The binder covered a largely helical surface of the regulatory protein GemA from Planctomycetota, where nonpolar side chains lie among charged ones. The structures and effects reported here come from a model and are plausible but untested.

Target sequence: MKNESRAGLNQKQIRLLQMAVRGAGLRGKGFDGRYRLLLAQYKTPAGHNATSCKQLNNSQLTDVLAICESLGWRYPGRPANYFRKKLAETIYGDGSASFAQQWAIGKLAEDLGWGDTQLAGFLRSQTDDEVSYVAALSPSQAHGVIEALKNMFGRAAGKKFKNLKEIQADMEVSRGKETCQVG

Starting binder sequence: SRSIADRIRRFIDALVEAAKGNPDDKAFLISFIEQLLKQVPDDDEYNRDAIEELRDKIEKVRSSN

Folding the sequences together gives this model.
Amino acid sequence: MKNESRAGLNQKQIRLLQMAVRGAGLRGKGFDGRYRLLLAQYKTPAGHNATSCKQLNNSQLTDVLAICESLGWRYPGRPANYFRKKLAETIYGDGSASFAQQWAIGKLAEDLGWGDTQLAGFLRSQTDDEVSYVAALSPSQAHGVIEALKNMFGRAAGKKFKNLKEIQADMEVSRGKETCQVG
Amino acid sequence: SRSIADRIRRFIDALVEAAKGNPDDKAFLISFIEQLLKQVPDDDEYNRDAIEELRDKIEKVRSSN
């Protein structure tokens, strides 16, 4: 059998994850709301948002640890970007799309209301069925994808946009109000 | 399945909602965004766009309740 994703982590992995999320300030004595928000970013095999770290697989564990590093946590005896580099080596090959290009693609797809299936289909259409995953795009492919997404968004809004800032400004005007006011 | 860049962006958006009316969560979020800004080089169009978006988020978070 080839490598299979497991639904559960062993005890050493759970201890590592908990060390990381506490060290990153995602949970502590009397609070775990930030930790639960992070877990909710991951899907279980059944398609539900994760509510316990026991529902994560090994790949998702590495992803969580990399995010904790971005929050200032450091695995003892390792450089500050140890897990982030492991993901880059696994996901990025030489010439893979930059972090910011991947950020832009995710943002544009979300603003269009796309889920993963729609985005994967679009990536295939833009890369002659060679790529269906954002992190596998080359910088040239990612540039083309971003421009195509900007054009699709512009047609939906009846406008032309130069950059993400113009799109975001137009979305704020179109909503006609603040959405991040008093909680 | 999703890129870590997209995961971080979505996590920040969730934190923005959670930070409404919570000074500790607001401070945490601002610190997180500031750390991300240190990691993004200002060397191409897309990095500049990401930097600008992150700075705009900080300003919106600082000015919100």

The binder's first helix lay across target Leu37, Ile67 and Phe99, its second against Arg34 and Leu71, and its third beside Trp103 and His143. Each round compared a binder mutation with the parent, the best design up to that point.

## Round 1: F32D

F32D replaced a ring in the binder's second helix that packed against target Ser70 and Leu71. Predicted affinity decreased sharply. The binder adopted a different pose, with Asp32 pairing with target Arg34, which suggests that the nonpolar contact had helped to position it.

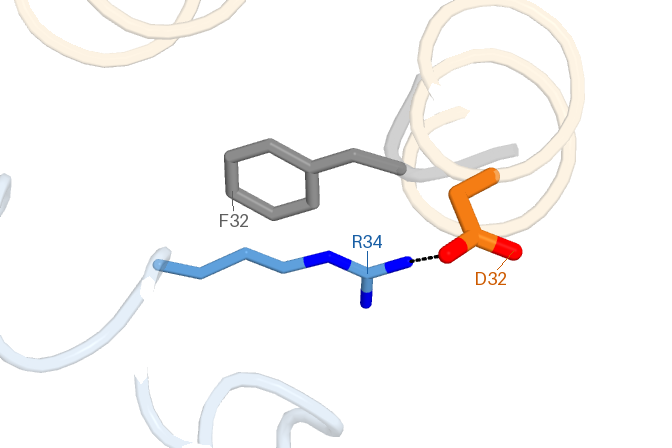
F32D near target Arg34, with the old binder overlaid on the new pose, the old side chain gray, the new one orange and target residues blue. In every panel, a dashed line is a polar contact in that particular model; the text counts only contacts that most of the models share.

## Round 2: E45Q

Binder Glu45, in the third helix, formed a salt bridge with target Lys150 but sat near the like-charged Glu147. E45Q left predicted affinity about the same. Gln45 only grazed target Lys162 and Asn163, and the lost attraction and repulsion may have cancelled.

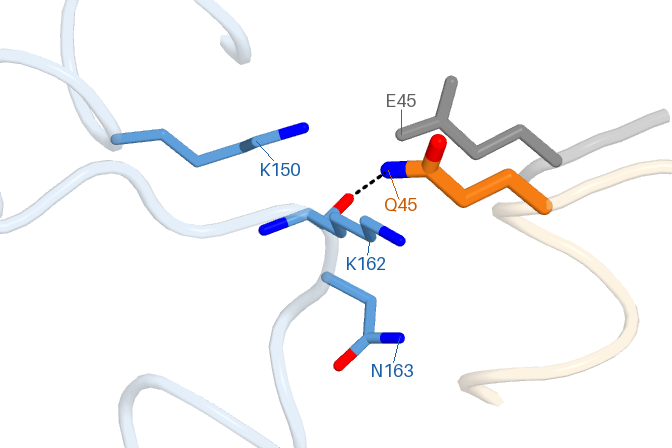
E45Q with target Lys150, Lys162 and Asn163.

## Round 3: F28M

F28M altered a second-helix residue nestled against target Gly25, Leu26, Arg34 and Leu71. A large decrease in predicted affinity followed. Met28 retained only Arg34, so a flexible chain apparently could not fill the space as the broad ring had.

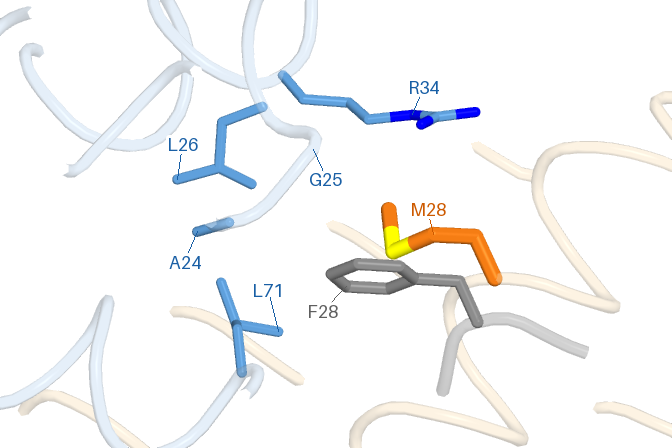
F28M with target Ala24, Gly25, Leu26, Arg34 and Leu71.

## Round 4: R9Y

Arg9, in the binder's first helix, packed against target Trp103 and Lys107, hydrogen-bonded to the Gly106 backbone and formed a salt bridge with Glu110. With R9Y, predicted affinity decreased. Tyr9 kept Trp103 and hydrogen-bonded to Lys107, but lost the links to Gly106 and Glu110, either of which may have mattered.

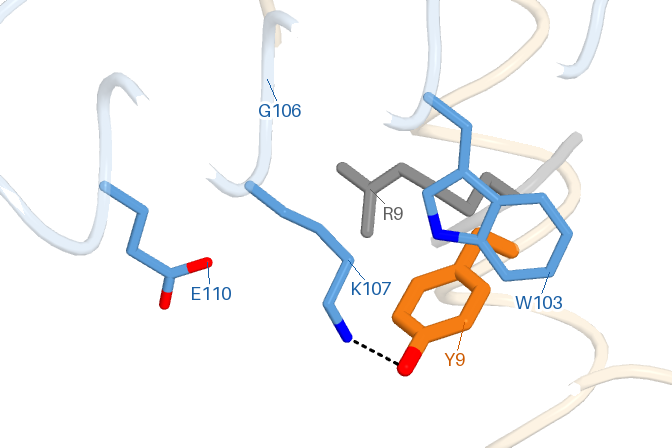
R9Y with target Trp103, Gly106, Lys107 and Glu110.

## Round 5: I4F

I4F enlarged a residue at the start of the first helix that touched target Ala66, Ile67 and Leu87. Predicted affinity increased, and the variant became the parent. Phe4 kept those contacts and also reached target Arg84, probably filling this mostly nonpolar site more completely.

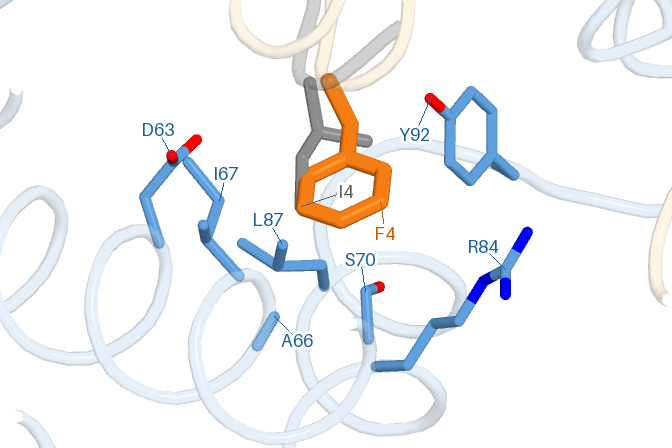
I4F with target Asp63, Ala66, Ile67, Ser70, Arg84, Leu87 and Tyr92.

## Round 6: R9K

R9K retained the positive charge of the arginine that contacted target Trp103, Gly106, Lys107 and Glu110. The result was a decrease in predicted affinity. Lys9 made no lasting contact with the target, suggesting that charge alone could not reproduce arginine's reach and hydrogen bonding.

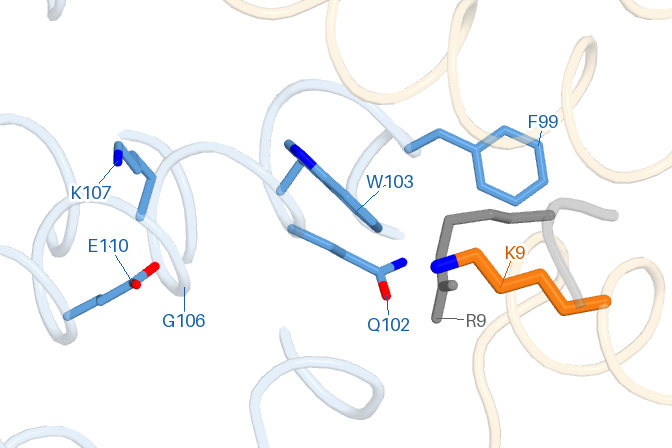
R9K with target Phe99, Gln102, Trp103, Gly106, Lys107 and Glu110.

## Round 7: S1R

In the parent, the binder's N-terminal Ser1 hydrogen-bonded to target Asp116. S1R had little effect on predicted affinity. Arg1 lost that bond and merely brushed target Tyr133, so the terminal contact appeared dispensable.

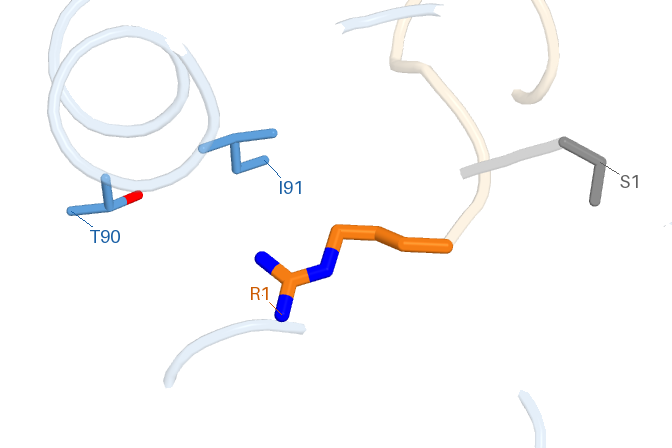
S1R near target Thr90 and Ile91, with the old binder overlaid on the new pose.

## Round 8: A18K

A18K lengthened a first-helix residue that made only glancing contact with target Leu37. Predicted affinity was essentially unchanged. Lys18 lay against target Gly33, Arg34 and Leu37, but binder Tyr46 lost contacts with target His143 and Ile146, possibly offsetting the gain.

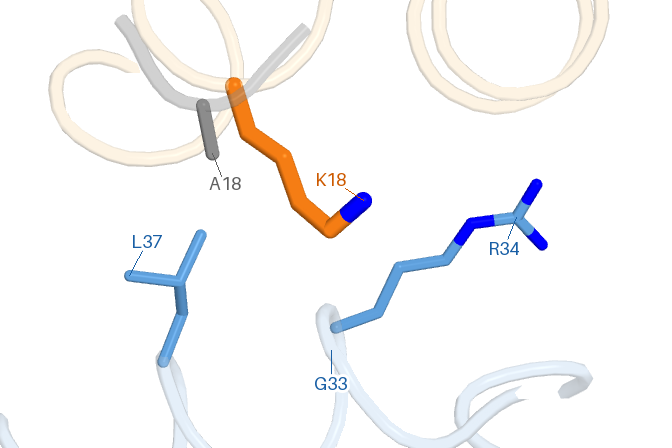
A18K with target Gly33, Arg34 and Leu37.

## Round 9: L15Q

Binder Leu15, in the first helix, rested against target Arg34. L15Q decreased predicted affinity. Although Gln15 hydrogen-bonded to the Arg34 backbone and touched target Leu37, nearby binder Phe11 lost its packing against Leu37 and Gln41. The polar group may have disturbed this nonpolar cluster.

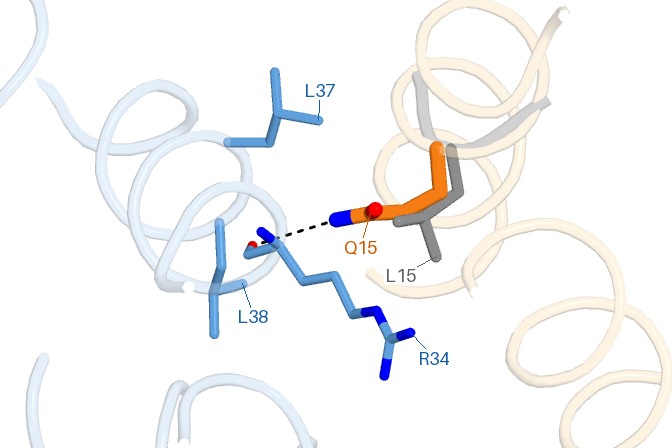
L15Q with target Arg34, Leu37 and Leu38.

## Round 10: D49Q

D49Q removed the charge from a third-helix residue that, in this parent, scarcely reached target Asn163. No clear change in predicted affinity resulted. Gln49 packed against Asn163, but this peripheral contact seemed to add little.

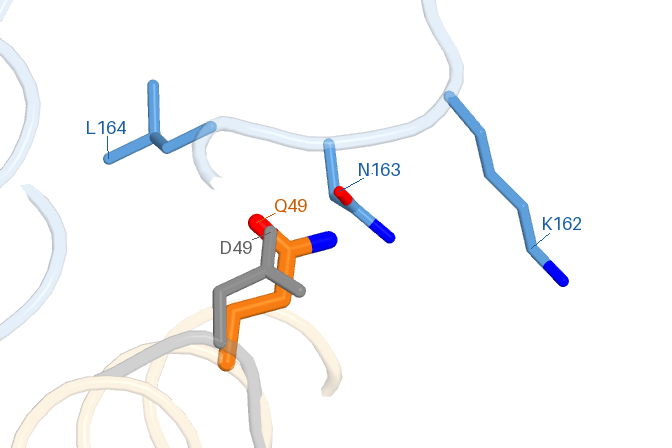
D49Q with target Lys162, Asn163 and Leu164.

## Round 11: A5D

Ala5, in the binder's first helix, sat against target Phe99, Gln102 and Trp103. Predicted affinity decreased with A5D. Asp5 formed a salt bridge with target Arg84 but kept only Phe99 of its former partners, while binder Ile8 lost contact with that ring. A charge was probably costly in this aromatic setting.

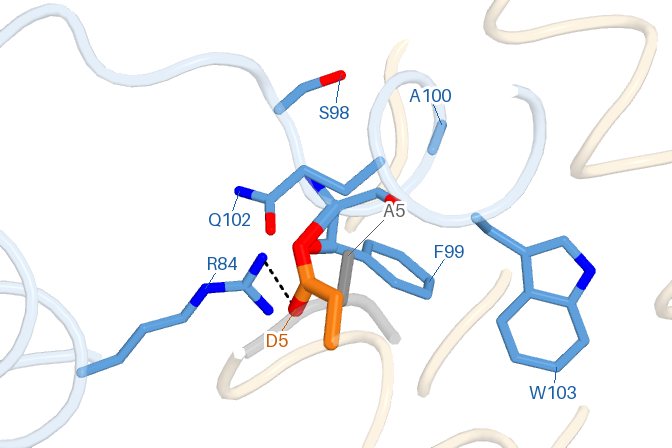
A5D with target Arg84, Ser98, Phe99, Ala100, Gln102 and Trp103.

## Round 12: R9H

R9H put a short ring in place of the arginine spanning target Trp103, Gly106, Lys107 and Glu110. This decreased predicted affinity. His9 touched only Trp103 and, like tyrosine and lysine, presumably could not replace the parent's polar contacts.

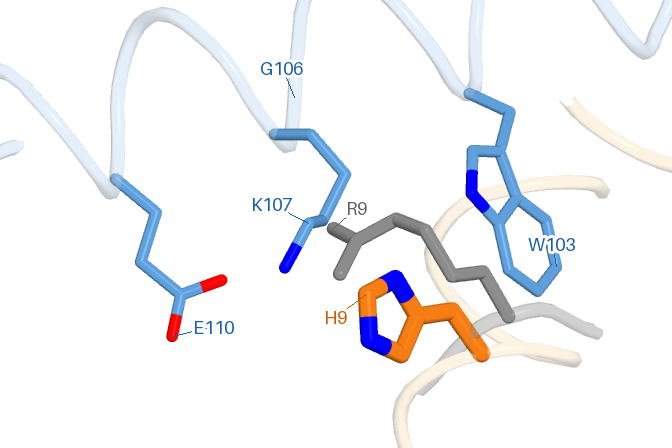
R9H with target Trp103, Gly106, Lys107 and Glu110.

## Round 13: A5P

A5P introduced proline where binder Ala5 met target Phe99, Gln102 and Trp103. Predicted affinity held steady. Pro5 preserved these contacts, likely because it is compact and uncharged and is often tolerated in the first turn of a helix.

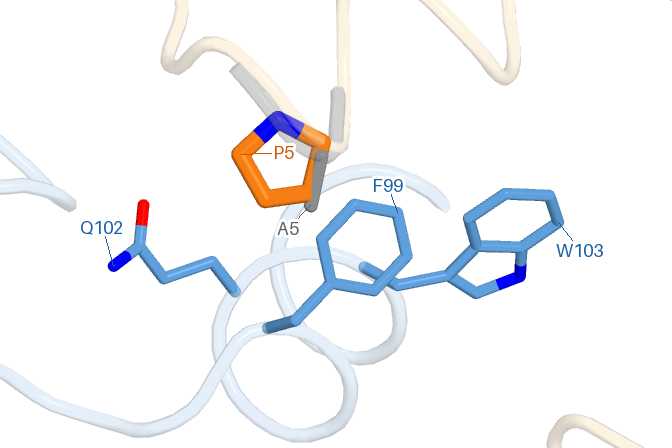
A5P with target Phe99, Gln102 and Trp103.

## Round 14: D13E

D13E extended a first-helix carboxylate lying near the like-charged target Glu110. Predicted affinity barely moved. Glu13 gained a salt bridge with target Lys107 but remained close to Glu110, which may have limited any benefit.

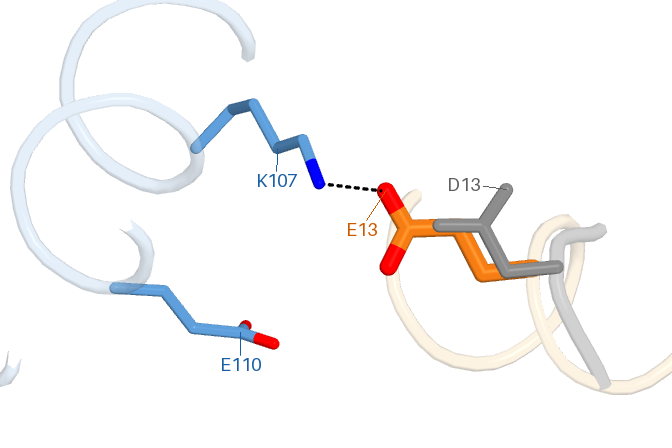
D13E with target Lys107 and Glu110.

## Round 15: D6M

Binder Asp6, in the first helix, hardly touched target Gly106. D6M increased predicted affinity and was carried forward with I4F. Met6 packed against target Gly106, Leu119 and Val134, probably burying nonpolar surface that the short, charged aspartate had left unused. Binder Arg9 also lost its hydrogen bond to the Gly106 backbone.

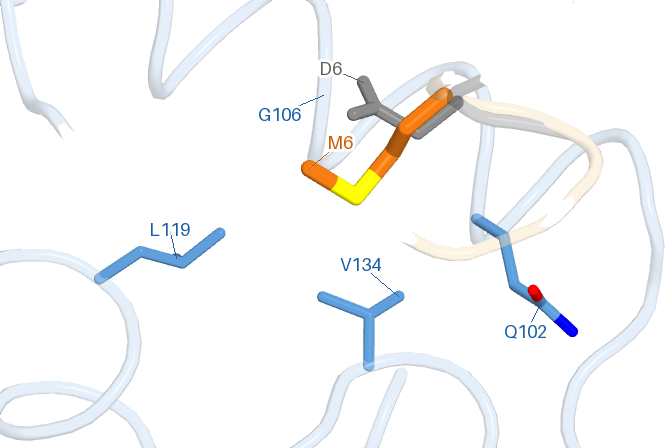
D6M with target Gln102, Gly106, Leu119 and Val134.

## Round 16: R9S

R9S shortened binder Arg9, which still paired with target Glu110 and packed against Trp103 and the like-charged Lys107. Predicted affinity stayed about level. Ser9 touched Trp103 and hydrogen-bonded to Lys107, which also paired with binder Asp13.

The Glu110 salt bridge thus seemed dispensable here. The earlier substitutions may have suffered from losing the Gly106 hydrogen bond, which this parent already lacked, although residue and parent both differed and the cause remained uncertain.

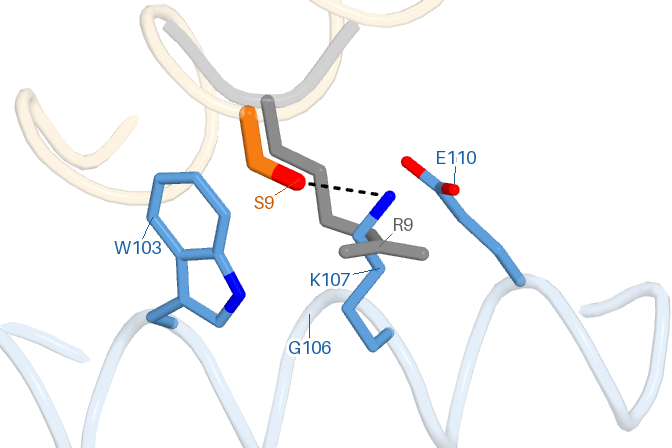
R9S with target Trp103, Gly106, Lys107 and Glu110.

## Round 17: A5P

A5P was applied to the Met6 parent, in which binder Ala5 contacted target Phe99 and Gln102. The change in predicted affinity was negligible. Pro5 kept both contacts, again suggesting room for a compact, uncharged residue.

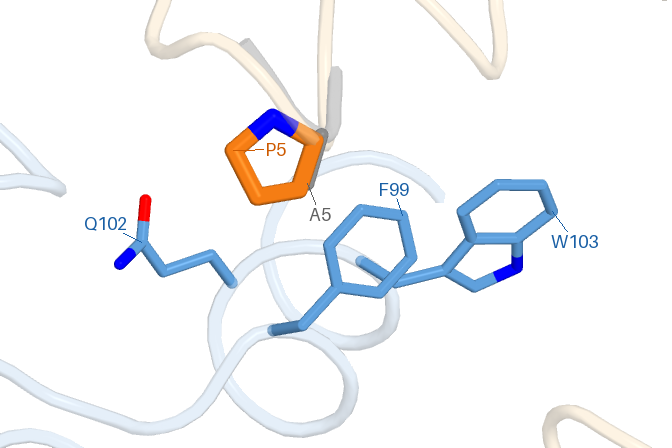
A5P in the Met6 parent, with target Phe99, Gln102 and Trp103.

## Round 18: D25E

Asp25, in the binder's second helix, formed a salt bridge with target Arg34. D25E gave much the same predicted affinity. Glu25 kept the bridge and added packing, while binder Asp24 lost its backbone hydrogen bond to Arg34, perhaps an even exchange.

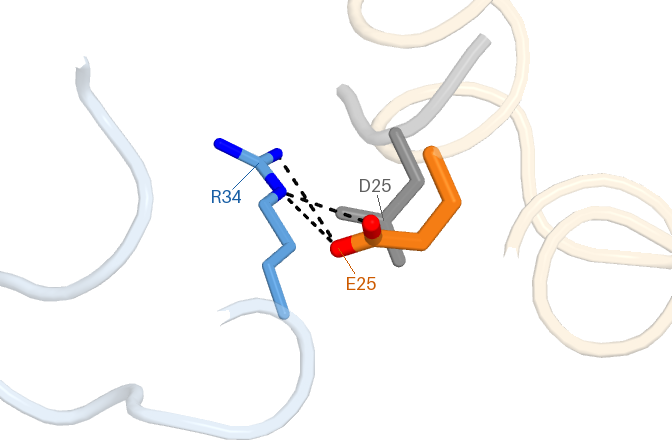
D25E with target Arg34.

## What the predictions favor

The best design carried I4F+D6M, with higher predicted affinity than the starting binder and a confidently modelled interface.

Final binder sequence: SRSFAMRIRRFIDALVEAAKGNPDDKAFLISFIEQLLKQVPDDDEYNRDAIEELRDKIEKVRSSN

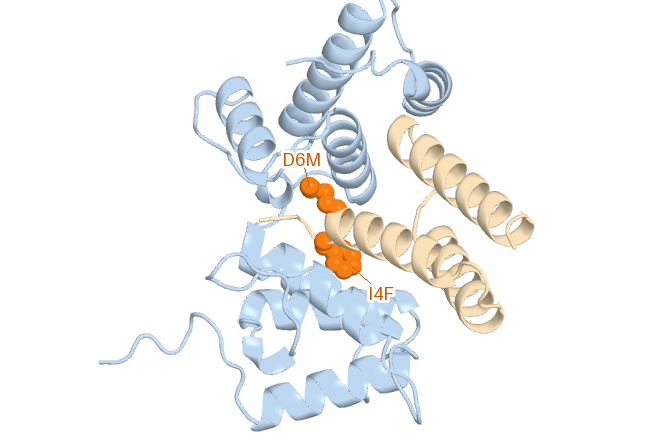
The final complex, with the target pale blue, the binder pale orange and the side chains changed by I4F+D6M as orange spheres.

The predictions favored nonpolar packing along the binder's first two helices. Position 4 preferred an aromatic ring against target Ala66, Ile67, Arg84 and Leu87, and position 6 a long nonpolar chain reaching Leu119 and Val134. Binder Phe28 and Phe32, both against target Leu71, were best kept, since replacing them caused the largest decreases in predicted affinity. Position 5 suited a small, uncharged residue beside target Phe99, and position 15 favored leucine over glutamine beside Arg34.

Arginine was a sound choice at binder position 9, with serine comparable in the Met6 parent. Positions 1, 13, 18, 25, 45 and 49 tolerated the mutations tried. Binder Arg7, Ile8, Phe11, Tyr46, Glu53 and Leu54 also contacted the target but were never varied.

The model argued against placing charged or polar groups at the nonpolar positions 5, 15 and 32, even where they gained a salt bridge or hydrogen bond. It also disfavored trading the ring at position 28 for methionine and, in the parents tested, using tyrosine, lysine or histidine at position 9.